# Designing a minibinder against an NlpC/P60 family protein

The surface covered by this binder combines strands rich in histidine, helices that present phenylalanines, and loops bearing lysines, a methionine and a glycine. It belongs to an NlpC/P60 family protein from Selenomonadales, and our sequence may be just one domain of that protein.

Target sequence: MTDKEKLEREAIIKEALTWQKTPYHCGGRIKGAGTDCGLFILQVFENVGLLPHIEIPTYPIDIAANCATPMYLNKIKEYCHEVNREPLVGDIIVYKMKGSLVPHHAALCCDKEFIIHSHVKTGVTLSNRKGFKPFEVGIYSFDGWND

Starting binder, 92 residues: MIEKVREYIKKMKEEAGKSPKKFLKYAAELLKFIQKEMKKGNADDELEDLEYDLAFYFAFLAGGDMSPEKVVEEMMKSVEIFEKKLEEKEKQ

Predicted starting complex, target first:
């Protein structure tokens, strides 16, 4: 891992931590005011300068089913690549918690223990990865990083 | 299917405020039942929403992010929302 990549990974998590307690709002991308599981991650990457501003079409508010996750997965695949290893700081972990065939949640890897994510019941919060590990269906790393 | 879901909810309600352990046992059985029905294609949006909430609360419990008592409180809110939606559907 280069020094540049290490600093960028750390910058992602430093920025993401400033979003803690931002309430959940489907379609929102404003720190402190509201965000959802996917736009949180996109806005963090934009704020640190790794991605440009990316417009996402308006979609219906969804309390329990994150209908935006397939759309975010398509955006994730456009700028990130799937990895077959344990996540590193700043990697994106994708979850499928419904019995459906599609992923419906995403989080940023903070360290070996914690993820940061925007959840409808908590807003942006740190959670222990071990509780969510059974639902992990993919790990994605930003294309600017070598892995 | 709905009759079994109601049976689990009734058992959960009987243990709410009494035994978090028994409540969570029935909640886990309900979650497993819903996930099985979802794989068969039998779940509507309301049942999928309940599955989503239960699964996330179990994840918070397993990670130590919420106490058993807090998880019981939050799951009951989700159950009440589901029951209200089910009642509204049956009146149509």
């Amino acid at each position: 891992m280069t020094d540049k990549e290490k600093l960028e990974r750390e910058a992602i998590i430093k920025e993401a931590l400033t979003w803690q307690k931002t309430p959940y709002h489907c379609g929102g991308r404003i720190k402190g005011a509201g965000t959802d599981c996917g736009l949180f991650i996109l806005q963090v990457f934009e704020n640190v300068g790794l991605l440009p501003h990316i417009e996402i079409p308006t979609y219906p508010i969804d309390i329990a089913a994150n209908c935006a996750t397939p759309m975010y997965l398509n955006k994730i695949k456009e700028y990130c690549h799937e990895v077959n290893r344990e996540p590193l700081v700043g990697d994106i972990i994708v979850y499928k918690m419904k019995g459906s065939l599609v992923p419906h949640h995403a989080a940023l890897c903070c360290d070996k223990e914690f993820i940061i994510h925007s959840h409808v019941k908590t807003g942006v919060t740190l959670s222990n990865r071990k509780g969510f590990k059974p639902f992990e269906v993919g790990i994605y790393s930003f294309d600017g990083w070598n892995d | 299917m709905i009759e079994k879901v109601r049976e689990y909810i009734k058992k959960m309600k009987e243990e709410a405020g009494k035994s978090p352990k028994k409540f969570l046992k029935y909640a886990a059985e309900l979650l497993k039942f819903i996930q099985k029905e979802m794989k068969k294609g039998n779940a509507d949006d309301e049942l999928e929403d309940l599955e989503y909430d239960l699964a996330f609360y179990f994840a918070f419990l397993a990670g130590g992010d919420m106490s058993p008592e807090k998880v019981v409180e939050e799951m009951m809110k989700s159950v009440e929302i589901f029951e209200k939606k089910l009642e509204e559907k049956e009146k149509q």

The binder meets this surface mainly through its third helix. Every structure and outcome below is a computer prediction, with nothing measured in the laboratory. Each mutant is built from the current lead, the best design so far, and compared with it.

## 1. Tyr52Val, Tyr57Trp and Asp65Gln

This mutant is a poorer predicted binder than the starting design, which stays the lead. Originally, binder Tyr52 rests against the target's Ala64, Lys98 and His104, Tyr57 lies along target Lys121, and Asp65 hydrogen-bonds to the backbone of target Asn128. The mutant cannot be placed reliably, so its contacts are unknown. Valine has much less reach than tyrosine, but any of the three changes could be responsible.

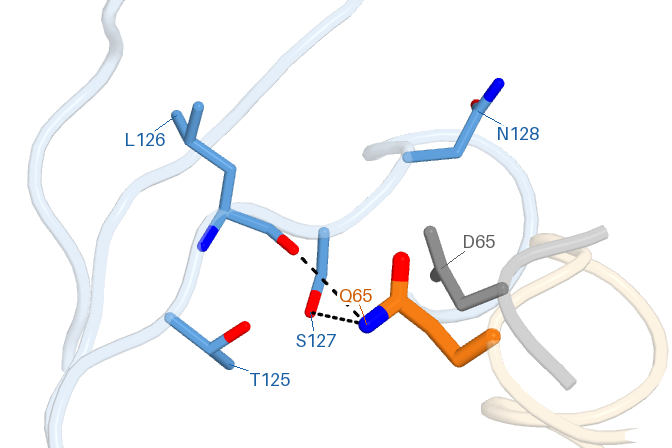
Asp65Gln near target Ser127 and Asn128, with the old side chain gray, the new one orange and target residues blue, as in all the close-ups. In every panel, a dashed line is a polar contact in that particular model; the discussion ignores those that don't recur across predictions.

## 2. Glu51Val and Ala59His

These changes give a poorer predicted binder and are dropped. In the lead, binder Glu51 touches target Lys98, and the methyl group of Ala59 meets target Phe132. Valine removes a negative charge beside a lysine, and histidine may crowd the phenylalanine. With no dependable structure, both explanations remain guesses.

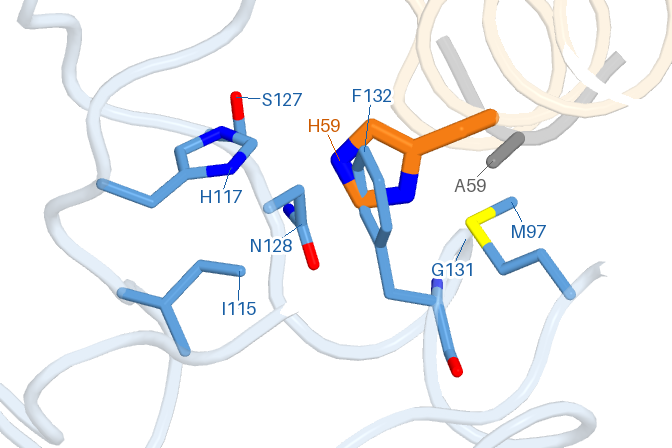
Ala59His overlaid on the earlier design's pose, near target Met97, Gly131 and Phe132.

## 3. Phe56Asp and Ala62Tyr

The result is a comparable predicted binder, and the lead stands. Binder Phe56 sits among the target's Met97, His105, His119 and Phe132, whereas aspartate keeps only His119, to which it hydrogen-bonds. Meanwhile, the binder's new Tyr62 settles against target Lys130 and Gly131, which alanine only grazes. The gains may offset the loss, so we cannot conclude that the ring at 56 is dispensable.

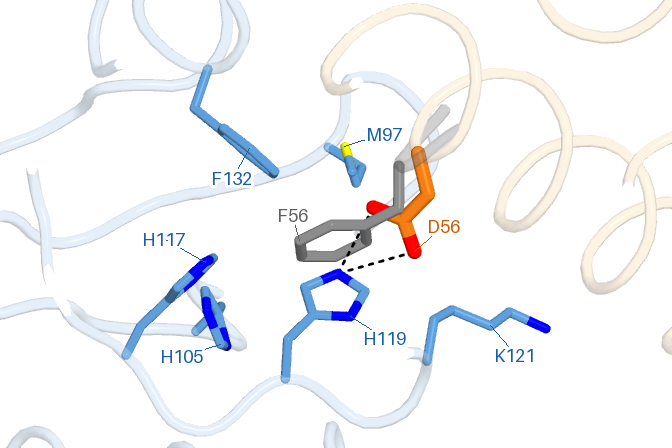
Phe56Asp among target Met97, His105, His119 and Phe132.

## 4. Phe56Asn and Ala59Val

This pair makes a poorer predicted binder and is set aside. Both binder positions contact target Phe132 in the lead, but the mutant's placement is uncertain. Asparagine gives up a broad nonpolar face, while valine adds a branched side chain that suits helices less well than alanine does. Either could matter.

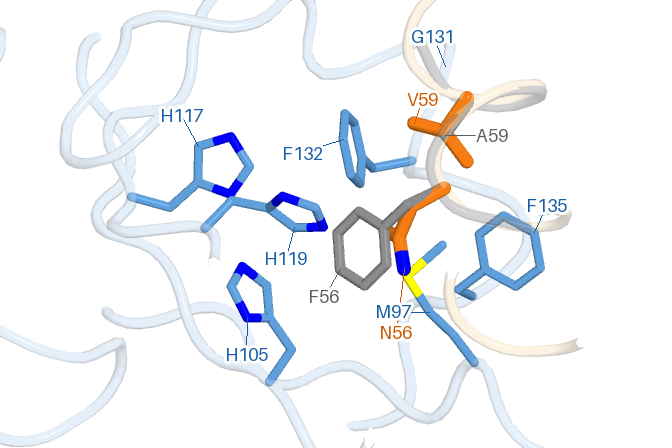
Phe56Asn and Ala59Val overlaid on the earlier design's pose, near target Met97, His119 and Phe132.

## 5. Glu51Asp and Ala55Asp

The mutant is a better predicted binder and becomes the current lead. Binder position 51 trades its contact with target Lys98 for a hydrogen bond to the Gly99 backbone. Binder Asp55 keeps alanine's contact with target Phe135, adds Met97 and hydrogen-bonds to the Lys98 backbone. Binder Gln35 also takes over from Met38 against that lysine.

Short carboxylate side chains are good acceptors for exposed backbone NH groups. The two aspartates plausibly help by holding this target loop through its main chain, though their contributions cannot be separated.

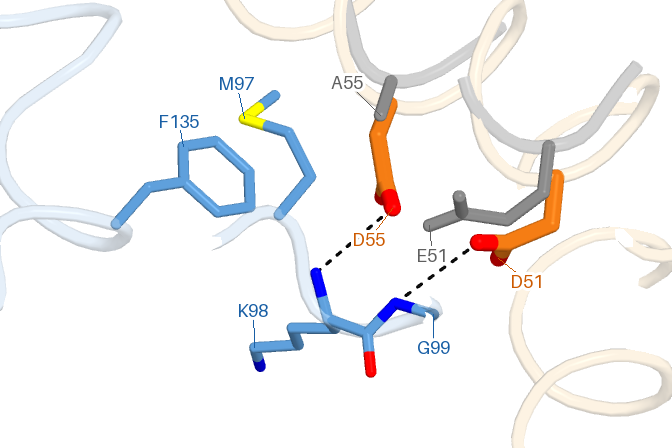
Ala55Asp and Glu51Asp beside target Met97, Lys98, Gly99 and Phe135.

## 6. Phe56Asn and Ala59Asn

Against the new lead, this is a poorer predicted binder, and neither change is kept. No trustworthy arrangement emerges. Polar amides replace both nonpolar binder side chains facing target Phe132, and burying an amide without a hydrogen-bond partner is usually costly. Asn56 is shared with mutant 4, making it a suspect, but position 59 changes in both.

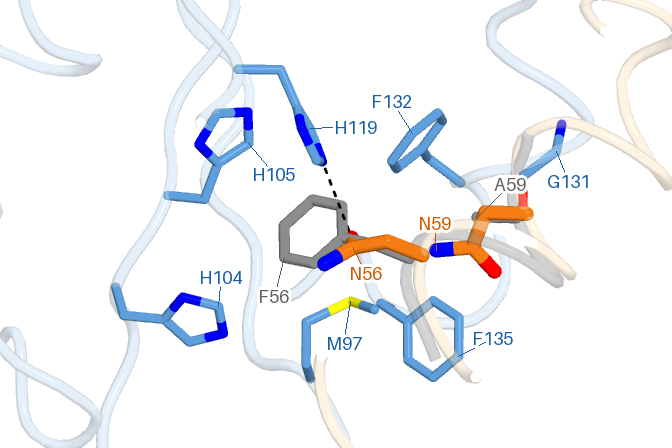
Phe56Asn and Ala59Asn near target Met97, His105, His119 and Phe132.

## 7. Tyr57Phe and Ala59Thr

A much poorer predicted binder results, so the lead is unchanged. The lead sets binder Tyr57 against target Lys121 and Ala59 against target Phe132, while the mutant's contacts cannot be read reliably. Phenylalanine preserves the ring, which leaves the branched, polar threonine as the likelier cause.

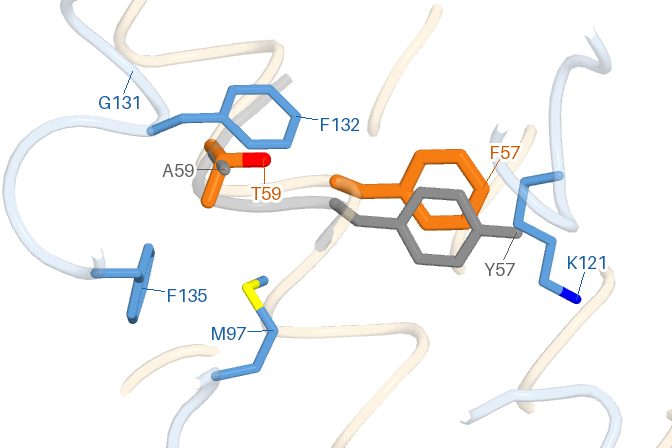
Ala59Thr and Tyr57Phe with target Lys121, Gly131 and Phe132.

## 8. Ala59Tyr and Phe60Tyr

The double tyrosine mutant is a much poorer predicted binder and is discarded. In the lead, binder Phe60 lies against the target's His117, His119, Thr122 and Phe132, and Ala59 shares Phe132. A new ring at 59 and an extra hydroxyl at 60 may overfill this region, although the modelled complex is too uncertain to show it.

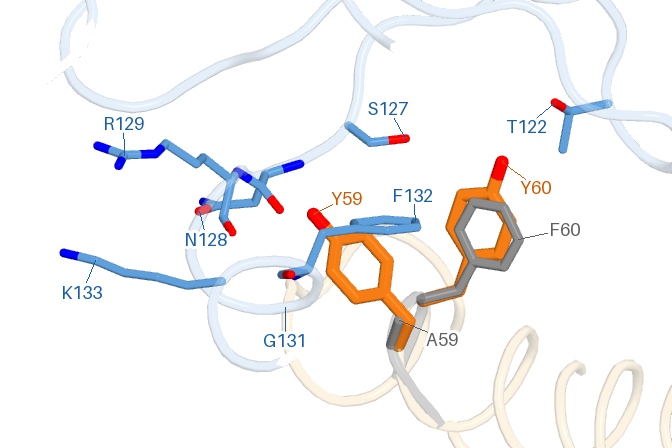
Ala59Tyr and Phe60Tyr overlaid on the earlier design's pose, near target Thr122, Ser127 and Phe132.

## 9. Glu48Ile and Asp49Asn

This mutant is a much better predicted binder and takes over as the lead. Neither old acid holds a consistent target contact in the previous lead. Binder Ile48 now touches target Ala65 and Gly99, and Asn49 brushes target Asp62 and Ala65. Binder Asp51 and Tyr52 both gain contact with target Gly99. Tyr52 also reaches Ser100 and leaves His104, while binder Asp55 leaves Phe135.

Two effects may combine here. Isoleucine offers a nonpolar surface to small target residues, and the changes remove negative charge from the neighbourhood of target Asp62.

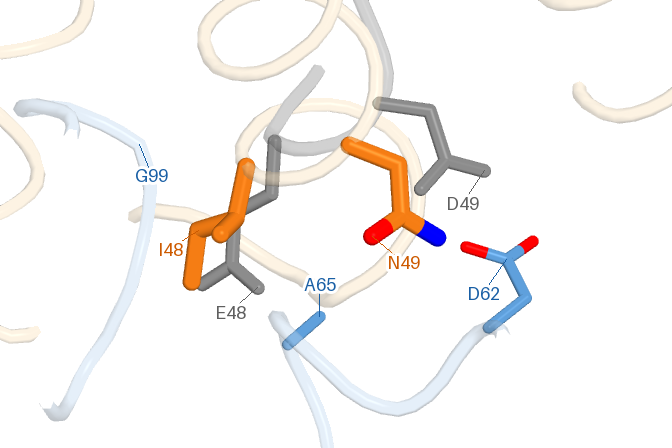
Glu48Ile and Asp49Asn beside target Asp62, Ala65 and Gly99.

## 10. Phe56Leu and Phe60Gln

Together these give a much poorer predicted binder, and both are rejected. Binder Leu56 keeps target His119 and Phe132 and adds Lys121, but loses Met97 and His105. Gln60 retains only target Phe132. Further away, binder Asp51 and Tyr52 let go of target Gly99, and a salt bridge gained between binder Asp53 and target Lys121 does not make up the difference. Removing both rings seems to shift the helix away from the loop.

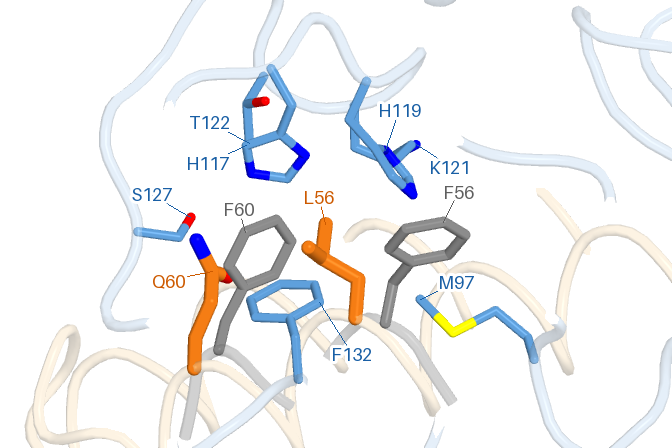
Phe56Leu and Phe60Gln among target Met97, His117, His119 and Phe132.

## 11. Asp45Glu and Ile81Val

Here we get a better predicted binder, and both changes enter the lead. Binder Asp45 only skims target Ala65 and Asn66. The longer glutamate makes fuller contact with Ala65, but brings its charge close to target Asp62, normally an unfavorable pairing. Position 81, in the binder's fourth helix, has no lasting target contact with either side chain. The contacts do not clearly explain this gain.

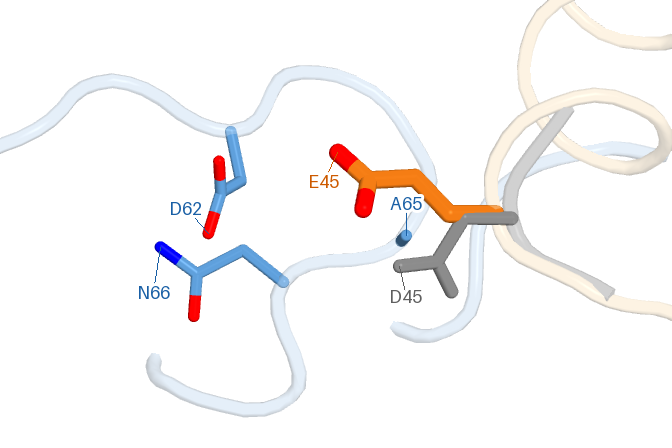
Asp45Glu near target Asp62, Ala65 and Asn66.

## 12. Glu45Ser, Asp53Glu and Phe60Asp

The triple mutant is a better predicted binder and replaces the lead. Binder Ser45 turns the like-charge encounter with target Asp62 into a hydrogen bond. Glu53 forms a salt bridge with target Lys121, which the shorter aspartate does not consistently reach in the previous lead. Asp60 exchanges the ring's contacts with target His117, His119 and Phe132 for a hydrogen bond to His119. Binder Tyr52 and Phe56 also gain target Val120.

Each new side chain has a complementary polar partner, but none can be credited alone. We do learn that position 60 can do without a ring in this setting.

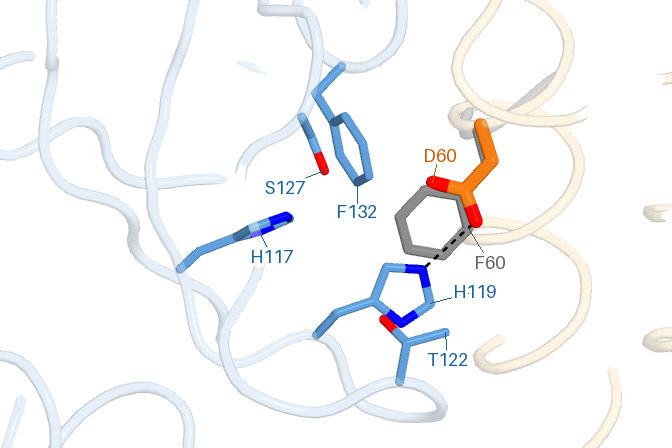
Phe60Asp near target His117, His119 and Phe132.

## 13. Tyr52Phe and Phe56Asp

This is a much poorer predicted binder, so the lead holds. In the lead, binder Tyr52 spans the target's Ile63, Met97, Gly99, Ser100 and Val120, with Phe56 sharing Met97 and Val120. The mutant has no well-defined placement. Asp56 is tolerated in mutant 3, but here it lacks Tyr62 and sits one helical turn from Asp60. That difference, or the missing hydroxyl at 52, may account for the drop.

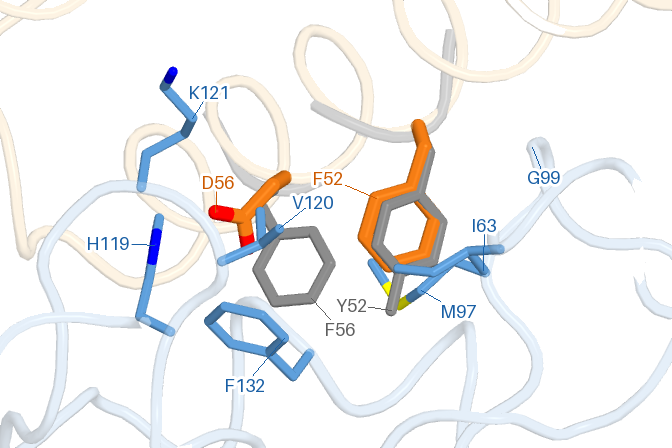
Tyr52Phe and Phe56Asp overlaid on the earlier design's pose, near target Ile63, Met97, His119 and Val120.

## 14. Ile48Ala, Ala59Ile and Ala62Trp

These changes yield a much poorer predicted binder and are not retained. Shortening binder Ile48 removes its contact with target Ala64. Binder Ile59 adds target Met97, Gly131 and Phe135 to Phe132, and Trp62 also meets Phe135. Binder Gly63 and Asp65 gain hydrogen bonds to target Asn128, yet Asp51 and Tyr52 lose Gly99. Extra bulk at one end of the helix may pry the other end off the loop, or the trimmed residue 48 may no longer support it.

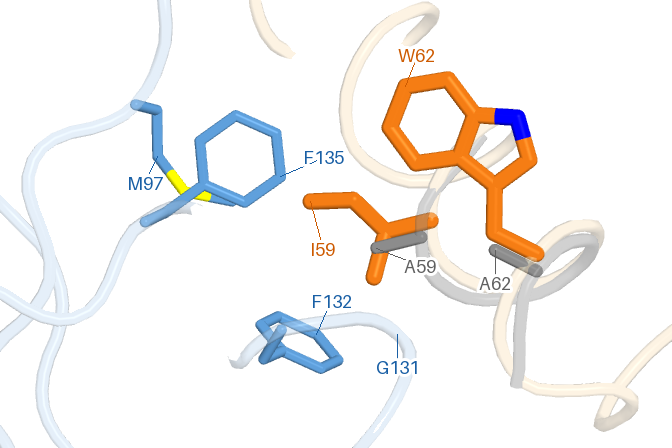
Ala59Ile and Ala62Trp beside target Met97, Gly131, Phe132 and Phe135.

## 15. Gln35Phe, Asp51Glu and Gly63Asn

The outcome is a much poorer predicted binder, leaving the lead in place. Binder Phe35 makes only glancing contact with target Lys98, where glutamine sits snugly. Glu51 keeps the hydrogen bond to target Gly99 and adds contact with Lys98. Binder Asn63 makes backbone hydrogen bonds that glycine lacks, to target Asn128 and Gly131.

However, binder Asp65 loses target Ser127 and Asn128, and Tyr52 loses Ser100. The new bonds may simply displace existing ones, though these contacts hardly explain so large a drop.

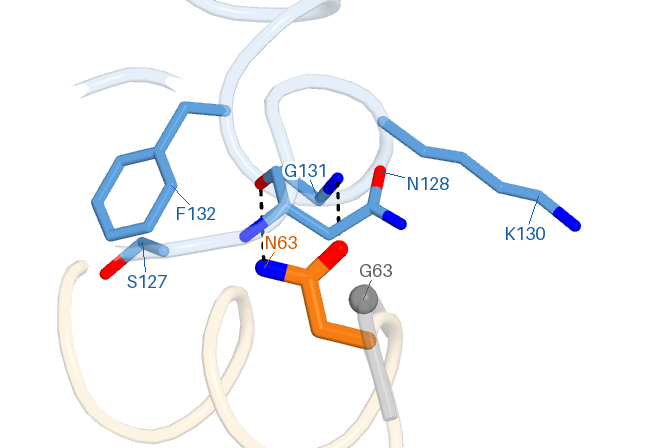
Gly63Asn near target Asn128, Lys130 and Gly131.

## 16. Tyr52Asp and Ser78Gln

This mutant is a much poorer predicted binder and is not carried forward. Binder Asp52 hydrogen-bonds to target His104 but abandons the tyrosine's whole patch, including Ile63, Met97 and Val120. Binder Gln78 hydrogen-bonds to target Lys121, which serine scarcely reaches. The lost ring is the probable cause, since a small charged group cannot cover that largely nonpolar surface.

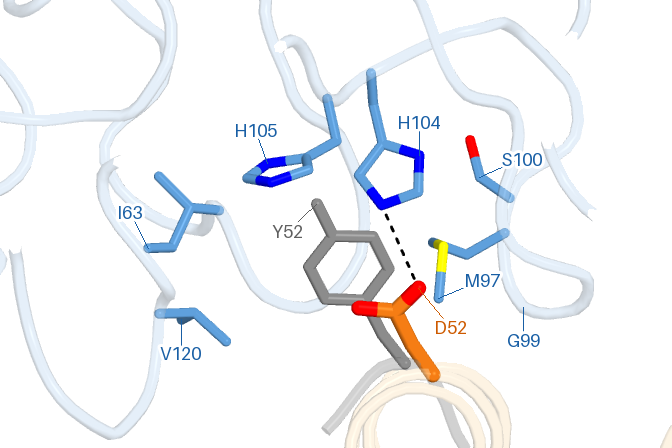
Tyr52Asp among target Ile63, Met97, His104 and Val120.

## 17. Tyr57Phe and Met66Ile

The pair gives an essentially equivalent predicted binder, and the lead is kept. Binder Phe57 lies along target Lys121 as tyrosine does, while Ile66 loses methionine's faint contact with target Thr122. The hydroxyl at 57 thus appears unnecessary. This strengthens the case against Thr59 in mutant 7, although the background differs.

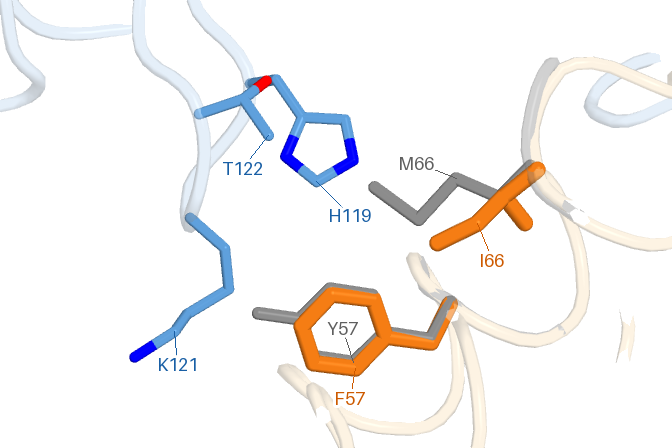
Tyr57Phe and Met66Ile with target His119, Lys121 and Thr122.

## 18. Phe56Arg and Tyr57Gln

A much poorer predicted binder comes from this pair, and it is dropped. The changes remove the binder rings facing the target's Met97 and Phe132 patch and its Lys121, and no reliable complex is obtained. Arginine would bring positive charge to a largely nonpolar site near a lysine, a plausible mismatch.

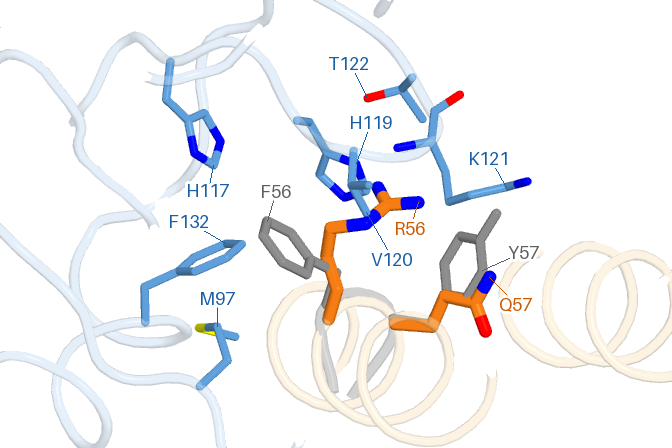
Phe56Arg and Tyr57Gln overlaid on the earlier design's pose, near target Met97, His119, Lys121 and Phe132.

## The best design and what the target wants

The best design is mutant 12, a much better predicted binder than the start, with a confidently modelled interface. It carries Asp45Ser, Glu48Ile, Asp49Asn, Glu51Asp, Asp53Glu, Ala55Asp, Phe60Asp and Ile81Val.

Final sequence: MIEKVREYIKKMKEEAGKSPKKFLKYAAELLKFIQKEMKKGNADSELINLDYELDFYFADLAGGDMSPEKVVEEMMKSVEVFEKKLEEKEKQ

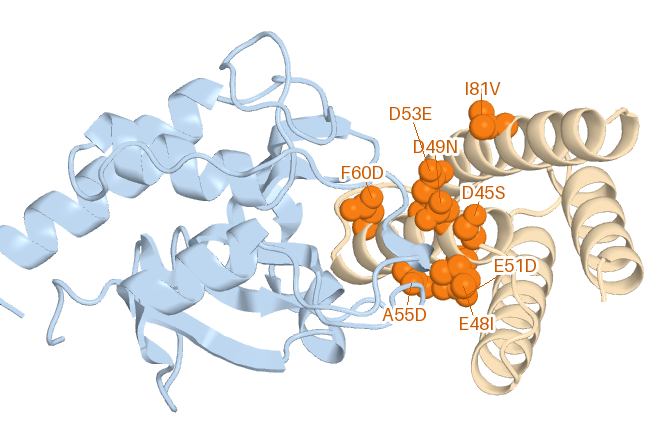
The whole final complex, with the target pale blue, the binder pale orange and side chains that differ from the start as orange spheres.

The predictions favor an aromatic centre on the binder's third helix: Tyr52 against target Ile63, Met97 and Val120, and Phe56 against Met97, His105, His119, Val120 and Phe132. Binder position 57 accepts either tyrosine or phenylalanine along target Lys121. Position 59 is best left as alanine, since every mutant enlarging it is a poorer predicted binder, though always with other changes present.

Around this centre, the predictions favor matched polar groups. Binder Asp51 and Asp55 hold the backbone of target Lys98 and Gly99, Glu53 pairs with Lys121, Asp60 bonds to His119, and Asp65 bonds to the Asn128 backbone. Near target Asp62 and Ala64, the preferred binder side chains are uncharged, with Ser45 and Asn49 making hydrogen bonds and Ile48 supplying nonpolar contact.

The predictions argue against shrinking the central rings, adding bulk beside target Phe132, or gaining peripheral contacts at the expense of the target's Gly99 loop. Because the changes come in groups, these preferences are firmer for the combinations than for any single residue.